Mutations in an antibody Fv against a Halarchaeum heavy-metal-associated domain-containing protein

Target, a heavy-metal-associated domain-containing protein from Halarchaeum (possibly a single domain): MSYTSSRDDAAYERFELSVAGLEAAEESRVAQRVERAPGVREVRPDAAAGVVTLVAEGEVAVGDAEWILETAGYPVE

Starting Fv, numbered sequentially along each chain: VH: QVQLVQSGAEVKKPGSSVKVSCKASGYTLTNFYVNWVRQAPGQGLEWIGQIDLDDGETNYNAKFQGRVTITVDKSTTTAYMELSSLRSEDTAVYFCAGMYWGRLSRALSYWGQGTTVTVSS VL: DIQMTQSPSSLSASVGDRVTITCKASQDIDGYLAWYQQKPGKAPKFLIYYADDLVWGVPDRFSGSGSGTDFTLTISSLQPEDFATYFCQQYYTLPTTFGQGTKLEIK

Predicted starting complex, target first:
């Protein structure tokens, strides 16, 4: 399991989540579910790369995003 | 997937203690908590307390503080709940339930099968 | 502590009926409310989180609504397997607390 943190503004940090088995047809639905997490925004799924990138205000918000992905059947690696 | 497996049923006398175990497996994120919730016959659910499996930090329902101790064995990812000075009204099914410490993921998502504790004289 | 009050305590309904169960919090919990289904002798089954987000794999006939203090669980077309007791839970603050339950009986 892995994710990567990067910055794209002062209040939030950028994260990259490795997601097994994400289908291109599911990208919009996955992003919609993950964006509902408080403190998460700019969710960008990339099924071809097997990642979901997002901007989040800290580890708690990222944890919610990861949890949503796992409950949706796309466990974070 | 997350699985929580509990120890078997217990029959206890008033005044004694019971220690129930909950082995957690399959969780992949940090800040995973095990909660203890009980259900007396024909009654609703009552939260007892919780423990962080990583650092052992606990929170207790004040109603049980002084009688309950929740611990973790990190090497086996097993949480324990010990309830002392048992009374007949402590007869219940005791569940462990798992959650993460997110704003959304603090809902009790994962449940053990329950452990029946019977307190009788 | 935040008290959760469910209504009704029990109800009977027929297959195909629309069923509504309510849960009221004693203070504002935003949307930090979950719904559970429990069948006799079983652990609760997680249905809904954050008031209206359906857990993956739960049938679409289940839905949740509400915010603040007033919340609703709806089953749009009752099925025989929906016979159970339903609980709400607030997870806004500790101690986390549950409603007293609503027993749903199938006619």
């Amino acid at each position: 399991m892995s994710y990567t943190s990067s910055r794209d503004d002062a209040a939030y940090e950028r994260f990259e989540l490795s997601v097994a088995g994400l289908e291109a047809a599911e990208e919009s639905r996955v992003a919609q579910r993950v964006e509902r997490a408080p403190g998460v925004r700019e969710v960008r799924p990339d099924a071809a790369a097997g990642v979901v990138t997002l901007v989040a205000e800290g580890e708690v918000a990222v944890g919610d995003a990861e949890w949503i992905l796992e409950t949706a059947g796309y466990p974070v690696e | 997937q997350v699985q929580l497996v509990q120890s078997g049923a217990e029959v206890k006398k008033p005044g004694s203690s019971v220690k129930v175990s909950c082995k957690a497996s399959g969780y992949t994120l940090t800040n995973f908590y095990v909660n203890w919730v009980r259900q007396a016959p024909g009654q609703g659910l009552e939260w007892i307390g919780q423990i962080d499996l990583d650092d052992g930090e606990t929170n207790y329902n004040a109603k049980f503080q002084g009688r309950v101790t929740i611990t973790v064995d990190k090497s086996t990812t097993t949480a324990y709940m010990e309830l002392s000075s048992l009374r007949s009204e402590d007869t219940a099914v005791y569940f462990c339930a798992g959650m993460y410490w997110g704003r959304l993921s603090r809902a009790l998502s994962y449940w053990g099968q329950g452990t029946t504790v019977t307190v009788s004289s | 502590d935040i008290q959760m009050t469910q209504s009704p305590s029990s109800l009977s309904a027929s297959v195909g009926d629309r069923v509504t169960i309510t849960c009221k919090a004693s203070q504002d919990i935003d949307g930090y409310l979950a719904w559970y289904q429990q069948k006799p002798g079983k652990a609760p089954k997680f249905l809904i989180y954050y008031a209206d987000d359906l857990v993956w794999g739960v049938p679409d006939r289940f839905s949740g609504s509400g915010s603040g203090t007033d919340f609703t669980l709806t089953i749009s077309s009752l099925q025989p397997e929906d016979f159970a007791t339903y609980f709400c839970q607030q997870y806004y603050t500790l101690p986390t607390t549950f409603g007293q339950g609503t027993k749903l009986e199938i006619k």

All structures and binding outcomes here are computed predictions, not measurements.

(1) Heavy-chain Tyr100→His, in CDR-H3, is predicted to impair binding. Tyrosine lies against target Trp67, and histidine keeps that contact while adding target Gly63. The smaller, more polar ring may be a poorer partner for tryptophan. The starting design remains the parent sequence.

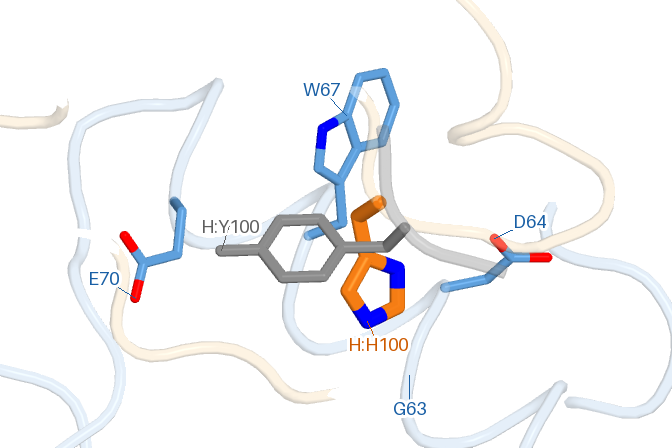
Heavy-chain Tyr100→His near target Gly63 and Trp67, with the old side chain gray, the new one orange and target residues blue. Throughout, dashed lines are the polar contacts of just the one model drawn; a bond that most other predictions lack is treated as absent in the text.

(2) Light-chain Asp53→Tyr, in CDR-L2, is expected to give a weaker binder. Aspartate forms a salt bridge with target Arg36. Tyrosine instead rests against target Arg33, Arg36 and Ile68 and hydrogen-bonds to the Arg33 backbone. These gains apparently do not replace an acid beside the arginines, and the mutation is dropped.

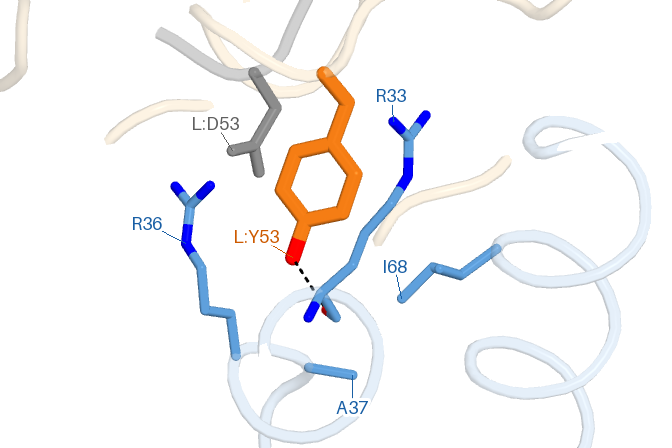
Light-chain Asp53→Tyr with target Arg33, Arg36 and Ile68.

(3) Heavy-chain Leu29→Ser (CDR-H1) with heavy-chain Arg103→Glu (CDR-H3) leaves predicted binding about the same. Serine loses the leucine's contacts with target Glu66 and Trp67. Glutamate, like arginine, touches target Pro38 and hydrogen-bonds to target Asp64 through its own backbone, which may explain why reversing the charge is tolerated here. Neither mutation is kept.

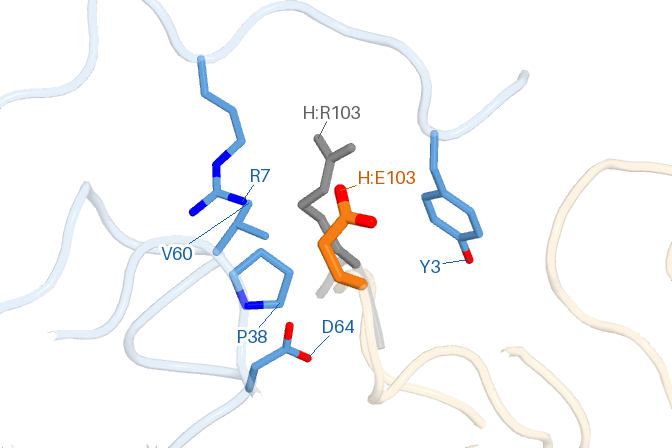
Heavy-chain Arg103→Glu with target Pro38 and Asp64.

(4) The variant with heavy-chain Thr28→Arg (CDR-H1) and light-chain Thr93→Ser (CDR-L3) comes out ahead in the prediction. Arg28 gives up the threonine's hydrogen bond to target Glu70 and finds no lasting partner, while heavy-chain Tyr110 gains a bond to that glutamate. Ser93 grazes target Tyr3, where threonine had no regular contact. A positive charge could suit this acidic target, but the contacts do not clearly explain the gain. Both mutations enter the parent sequence.

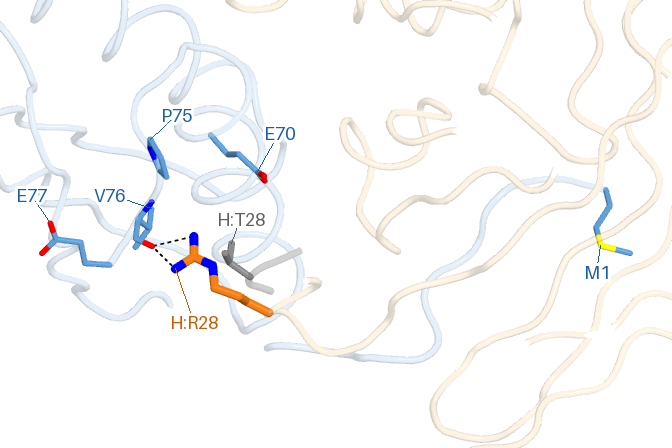
Heavy-chain Thr28→Arg with target Glu70, Pro75 and Glu77.

(5) Heavy-chain Arg28→Met with light-chain Ser93→Lys is predicted to bind much worse. Methionine only brushes target Glu66 and Glu70, and lysine loses the serine's light contact with target Tyr3. Heavy-chain Thr30 also loses a hydrogen bond to target Glu59, and heavy-chain Arg106 leaves Tyr3. Removing a positive charge near glutamates may contribute, though the mutations cannot be separated. Both are discarded.

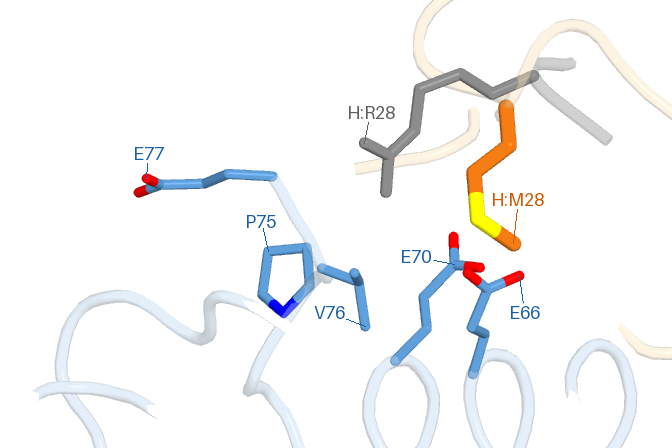
Heavy-chain Arg28→Met with target Glu66, Glu70 and Glu77.

(6) Heavy-chain Arg106→Val (CDR-H3) with light-chain Leu54→Tyr (CDR-L2) falls far behind in the prediction. In the parent sequence, Arg106 lies against target Tyr3 and the Leu54 backbone hydrogen-bonds to target Arg33. The variant cannot be placed reliably on the target, so its contacts offer no explanation. It is set aside.

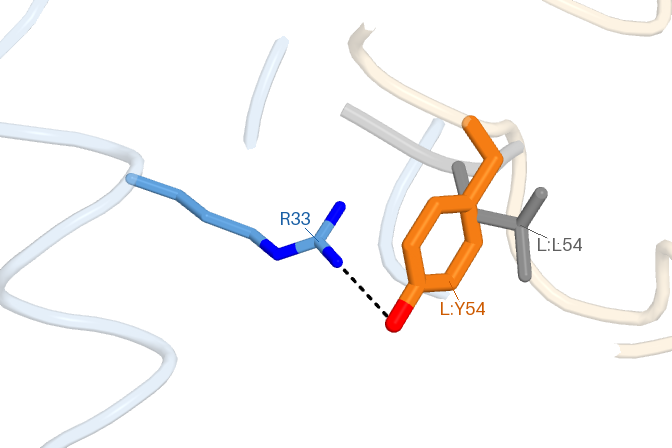
Light-chain Leu54→Tyr with target Arg33.

(7) Heavy-chain Gly102→Trp, in CDR-H3, is predicted to improve binding. Glycine only skims target Val60 and Asp64, whereas tryptophan covers target Val60, Gly63 and Trp67. Nearby, heavy-chain Leu104 regains contact with target Pro38 and Asp64. The indole probably fills space left open over the helix at Gly63, outweighing hydrogen bonds lost from heavy-chain Thr30 and Ser109. Trp102 joins the parent sequence.

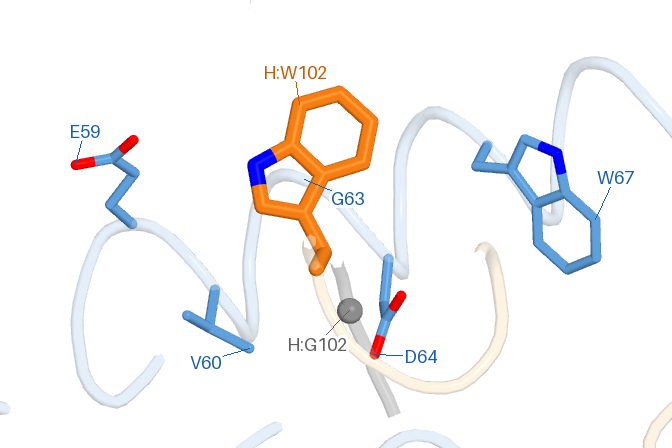
Heavy-chain Gly102→Trp with target Val60, Gly63, Asp64 and Trp67.

(8) The variant carrying light-chain Tyr49→Arg (framework) and light-chain Leu94→Asp (CDR-L3) is expected to be a much weaker binder. Tyr49 sits against target Trp67 and Ile68. Arginine keeps Trp67 and hydrogen-bonds to target Thr71, but loses Ile68 and approaches target Arg33, where like charges probably repel. Asp94 loses the leucine's faint contact with target Tyr3. The parent sequence is unchanged.

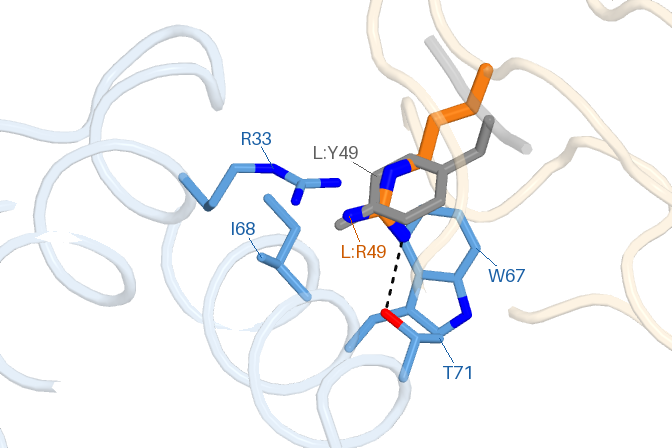
Light-chain Tyr49→Arg with target Arg33, Trp67, Ile68 and Thr71.

(9) Heavy-chain Leu29→Ile with light-chain Tyr49→Ser is predicted to impair binding severely. Isoleucine loses the leucine's contact with target Glu66, and serine touches target Trp67 but no longer Ile68. Since variant 3 tolerates lost contacts at heavy-chain position 29, removal of the tyrosine ring is the likelier cause, though it is not isolated. Neither mutation is retained.

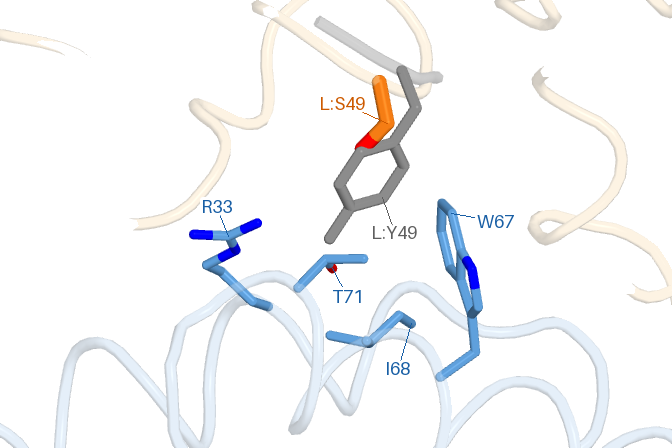
Light-chain Tyr49→Ser with target Trp67 and Ile68.

(10) Heavy-chain Ser105→Tyr, in CDR-H3, is predicted to bind far worse. Serine hydrogen-bonds to target Asp64 through both backbone and side chain while nestling against target Trp67. With tyrosine, no dependable binding arrangement emerges, plausibly because the ring is too large for this close-fitting site. Serine stays.

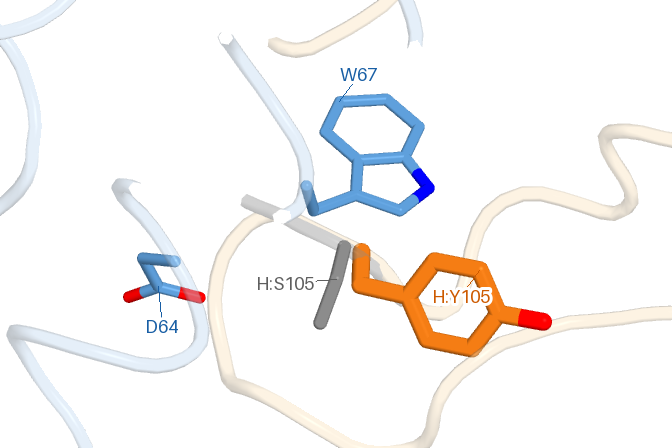
Heavy-chain Ser105→Tyr with target Asp64 and Trp67.

(11) Heavy-chain Arg28→Leu with heavy-chain Trp102→Arg comes out far behind in the prediction. Leucine settles against target Pro75, where arginine only grazed Pro75, Val76 and Glu77. Arg102 keeps target Gly63 but loses Val60 and Trp67. The Fv shifts, and the heavy-chain Ser105 backbone loses its bond to target Asp64. Together with variant 7, this suggests that position 102 benefits from a broad nonpolar face, although Leu28 may share the blame. Both mutations are dropped.

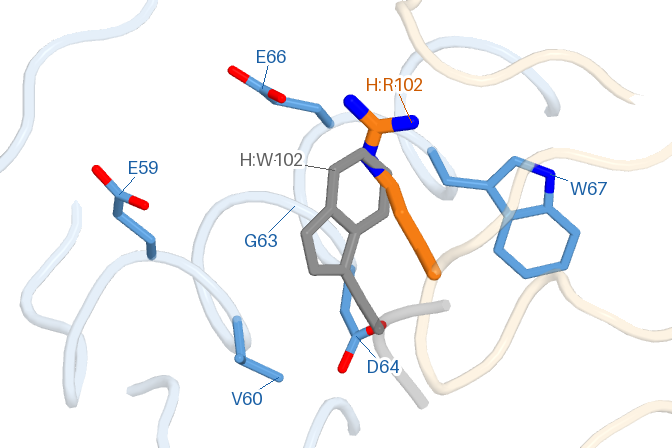
Heavy-chain Trp102→Arg with target Val60, Gly63 and Trp67.

(12) Heavy-chain Arg103→Glu, now alone, is expected to give a weaker binder. In this parent sequence, arginine lies against target Tyr3 and hydrogen-bonds to its backbone. Glutamate retains only its own backbone bond to target Asp64, and heavy-chain Arg106 also leaves Tyr3. The Tyr3 contacts are not seen for Arg103 in the starting design, which may explain the difference from variant 3. Arginine is kept.

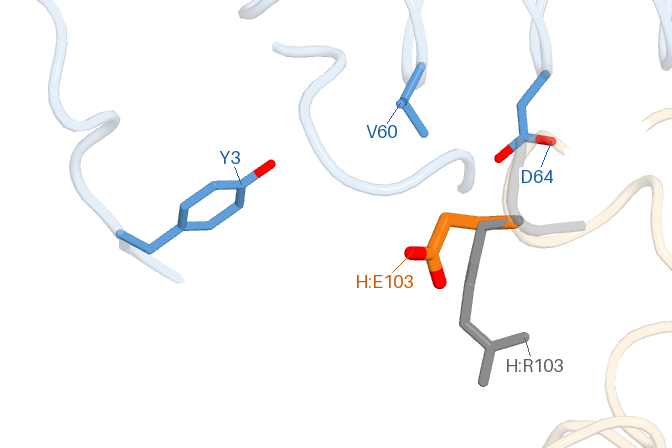
Heavy-chain Arg103→Glu with target Tyr3 and Asp64.

(13) Heavy-chain Arg28→His with light-chain Tyr49→Met is predicted to bind much worse. Histidine trades the arginine's glancing contacts with target Pro75 to Glu77 for one with Glu70. Methionine holds target Trp67 but loses Ile68, as arginine and serine do at this position. The tyrosine ring may be needed to span both, although every replacement comes with a second mutation. The parent sequence stands.

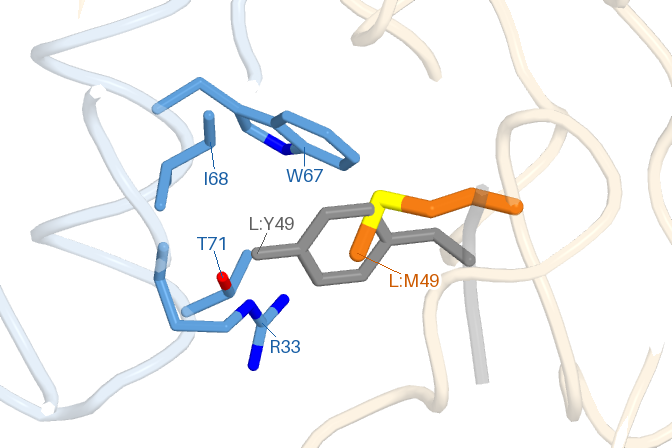
Light-chain Tyr49→Met with target Trp67 and Ile68.

(14) The variant with light-chain Tyr32→Leu (CDR-L1) and light-chain Asp52→Glu (CDR-L2) is expected to be a stronger binder. Leucine gives up the tyrosine's slight contact with target Pro38. Glutamate preserves the salt bridge to target Arg36 and also lies along that side chain, presumably thanks to its extra length. Heavy-chain Tyr100 gains contact and a hydrogen bond with target Glu70, while heavy-chain contacts with target Tyr3 are lost and heavy-chain Trp102 leaves target Trp67. Neither mutation can be credited alone, and both are carried forward.

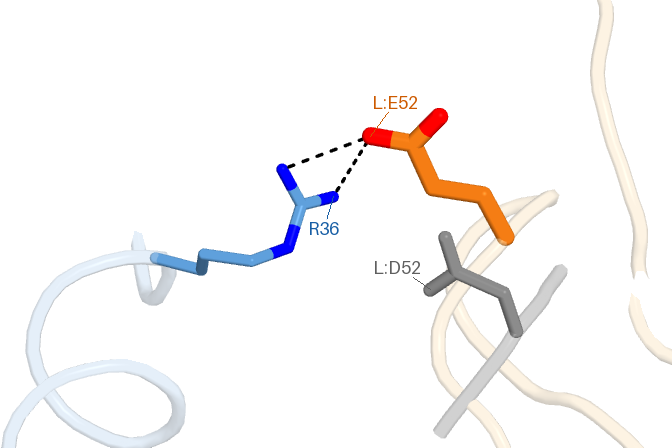
Light-chain Asp52→Glu with target Arg36.

(15) Light-chain Glu52→Gln comes out about level in the prediction. Glutamine loses the salt bridge but still rests against target Arg36, and heavy-chain Trp102 regains target Trp67. Reach may therefore matter more than charge here, perhaps because light-chain Asp53 already pairs with Arg36. Glutamate is retained.

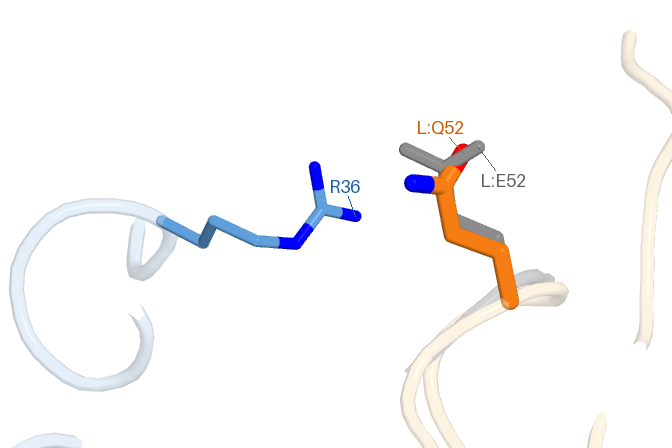
Light-chain Glu52→Gln with target Arg36.

Variant 14 is the best design overall and is predicted to bind far better than the start, with a confidently modelled interface. It carries heavy-chain Thr28→Arg and Gly102→Trp and light-chain Tyr32→Leu, Asp52→Glu and Thr93→Ser.

Final sequence: VH: QVQLVQSGAEVKKPGSSVKVSCKASGYRLTNFYVNWVRQAPGQGLEWIGQIDLDDGETNYNAKFQGRVTITVDKSTTTAYMELSSLRSEDTAVYFCAGMYWWRLSRALSYWGQGTTVTVSS VL: DIQMTQSPSSLSASVGDRVTITCKASQDIDGLLAWYQQKPGKAPKFLIYYAEDLVWGVPDRFSGSGSGTDFTLTISSLQPEDFATYFCQQYYSLPTTFGQGTKLEIK

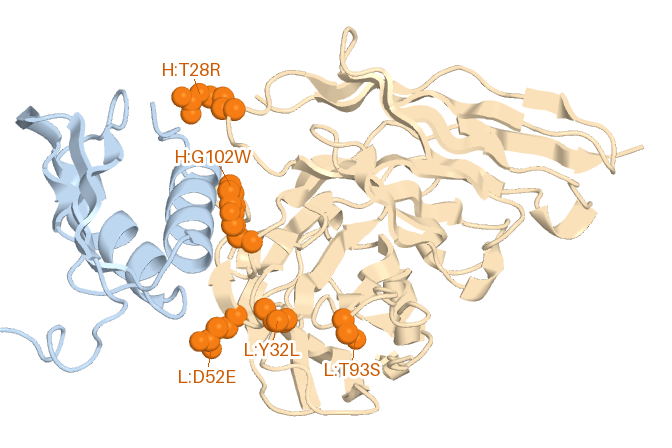
The final complex, with the target pale blue, the Fv pale orange and side chains that differ from the start as orange spheres.

The predictions favor aromatic and nonpolar side chains around the target helix bearing Trp67 and Ile68, supplied by heavy-chain Leu29, Tyr100 and Leu104 and light-chain Phe46 and Tyr49. A large aromatic at heavy-chain 102 suits target Val60 and Gly63. Target Asp64 takes backbone hydrogen bonds from heavy-chain 103 to 105, with a small serine favored at 105, and target Glu70 accepts bonds from heavy-chain Tyr100 and Tyr110. At target Arg36, the predictions favor an acid at light-chain 53 and either glutamate or glutamine at 52, while light-chain Leu54 and Trp56 engage target Arg33. Arginine appears preferable at heavy-chain 28, though it is never tested alone. The predictions disfavor a bulky ring at heavy-chain 105, histidine at heavy-chain 100 and, depending on context, an acid at heavy-chain 103. On the evidence of paired mutations, they also disfavor replacing light-chain Tyr49, including with a positive charge beside target Arg33.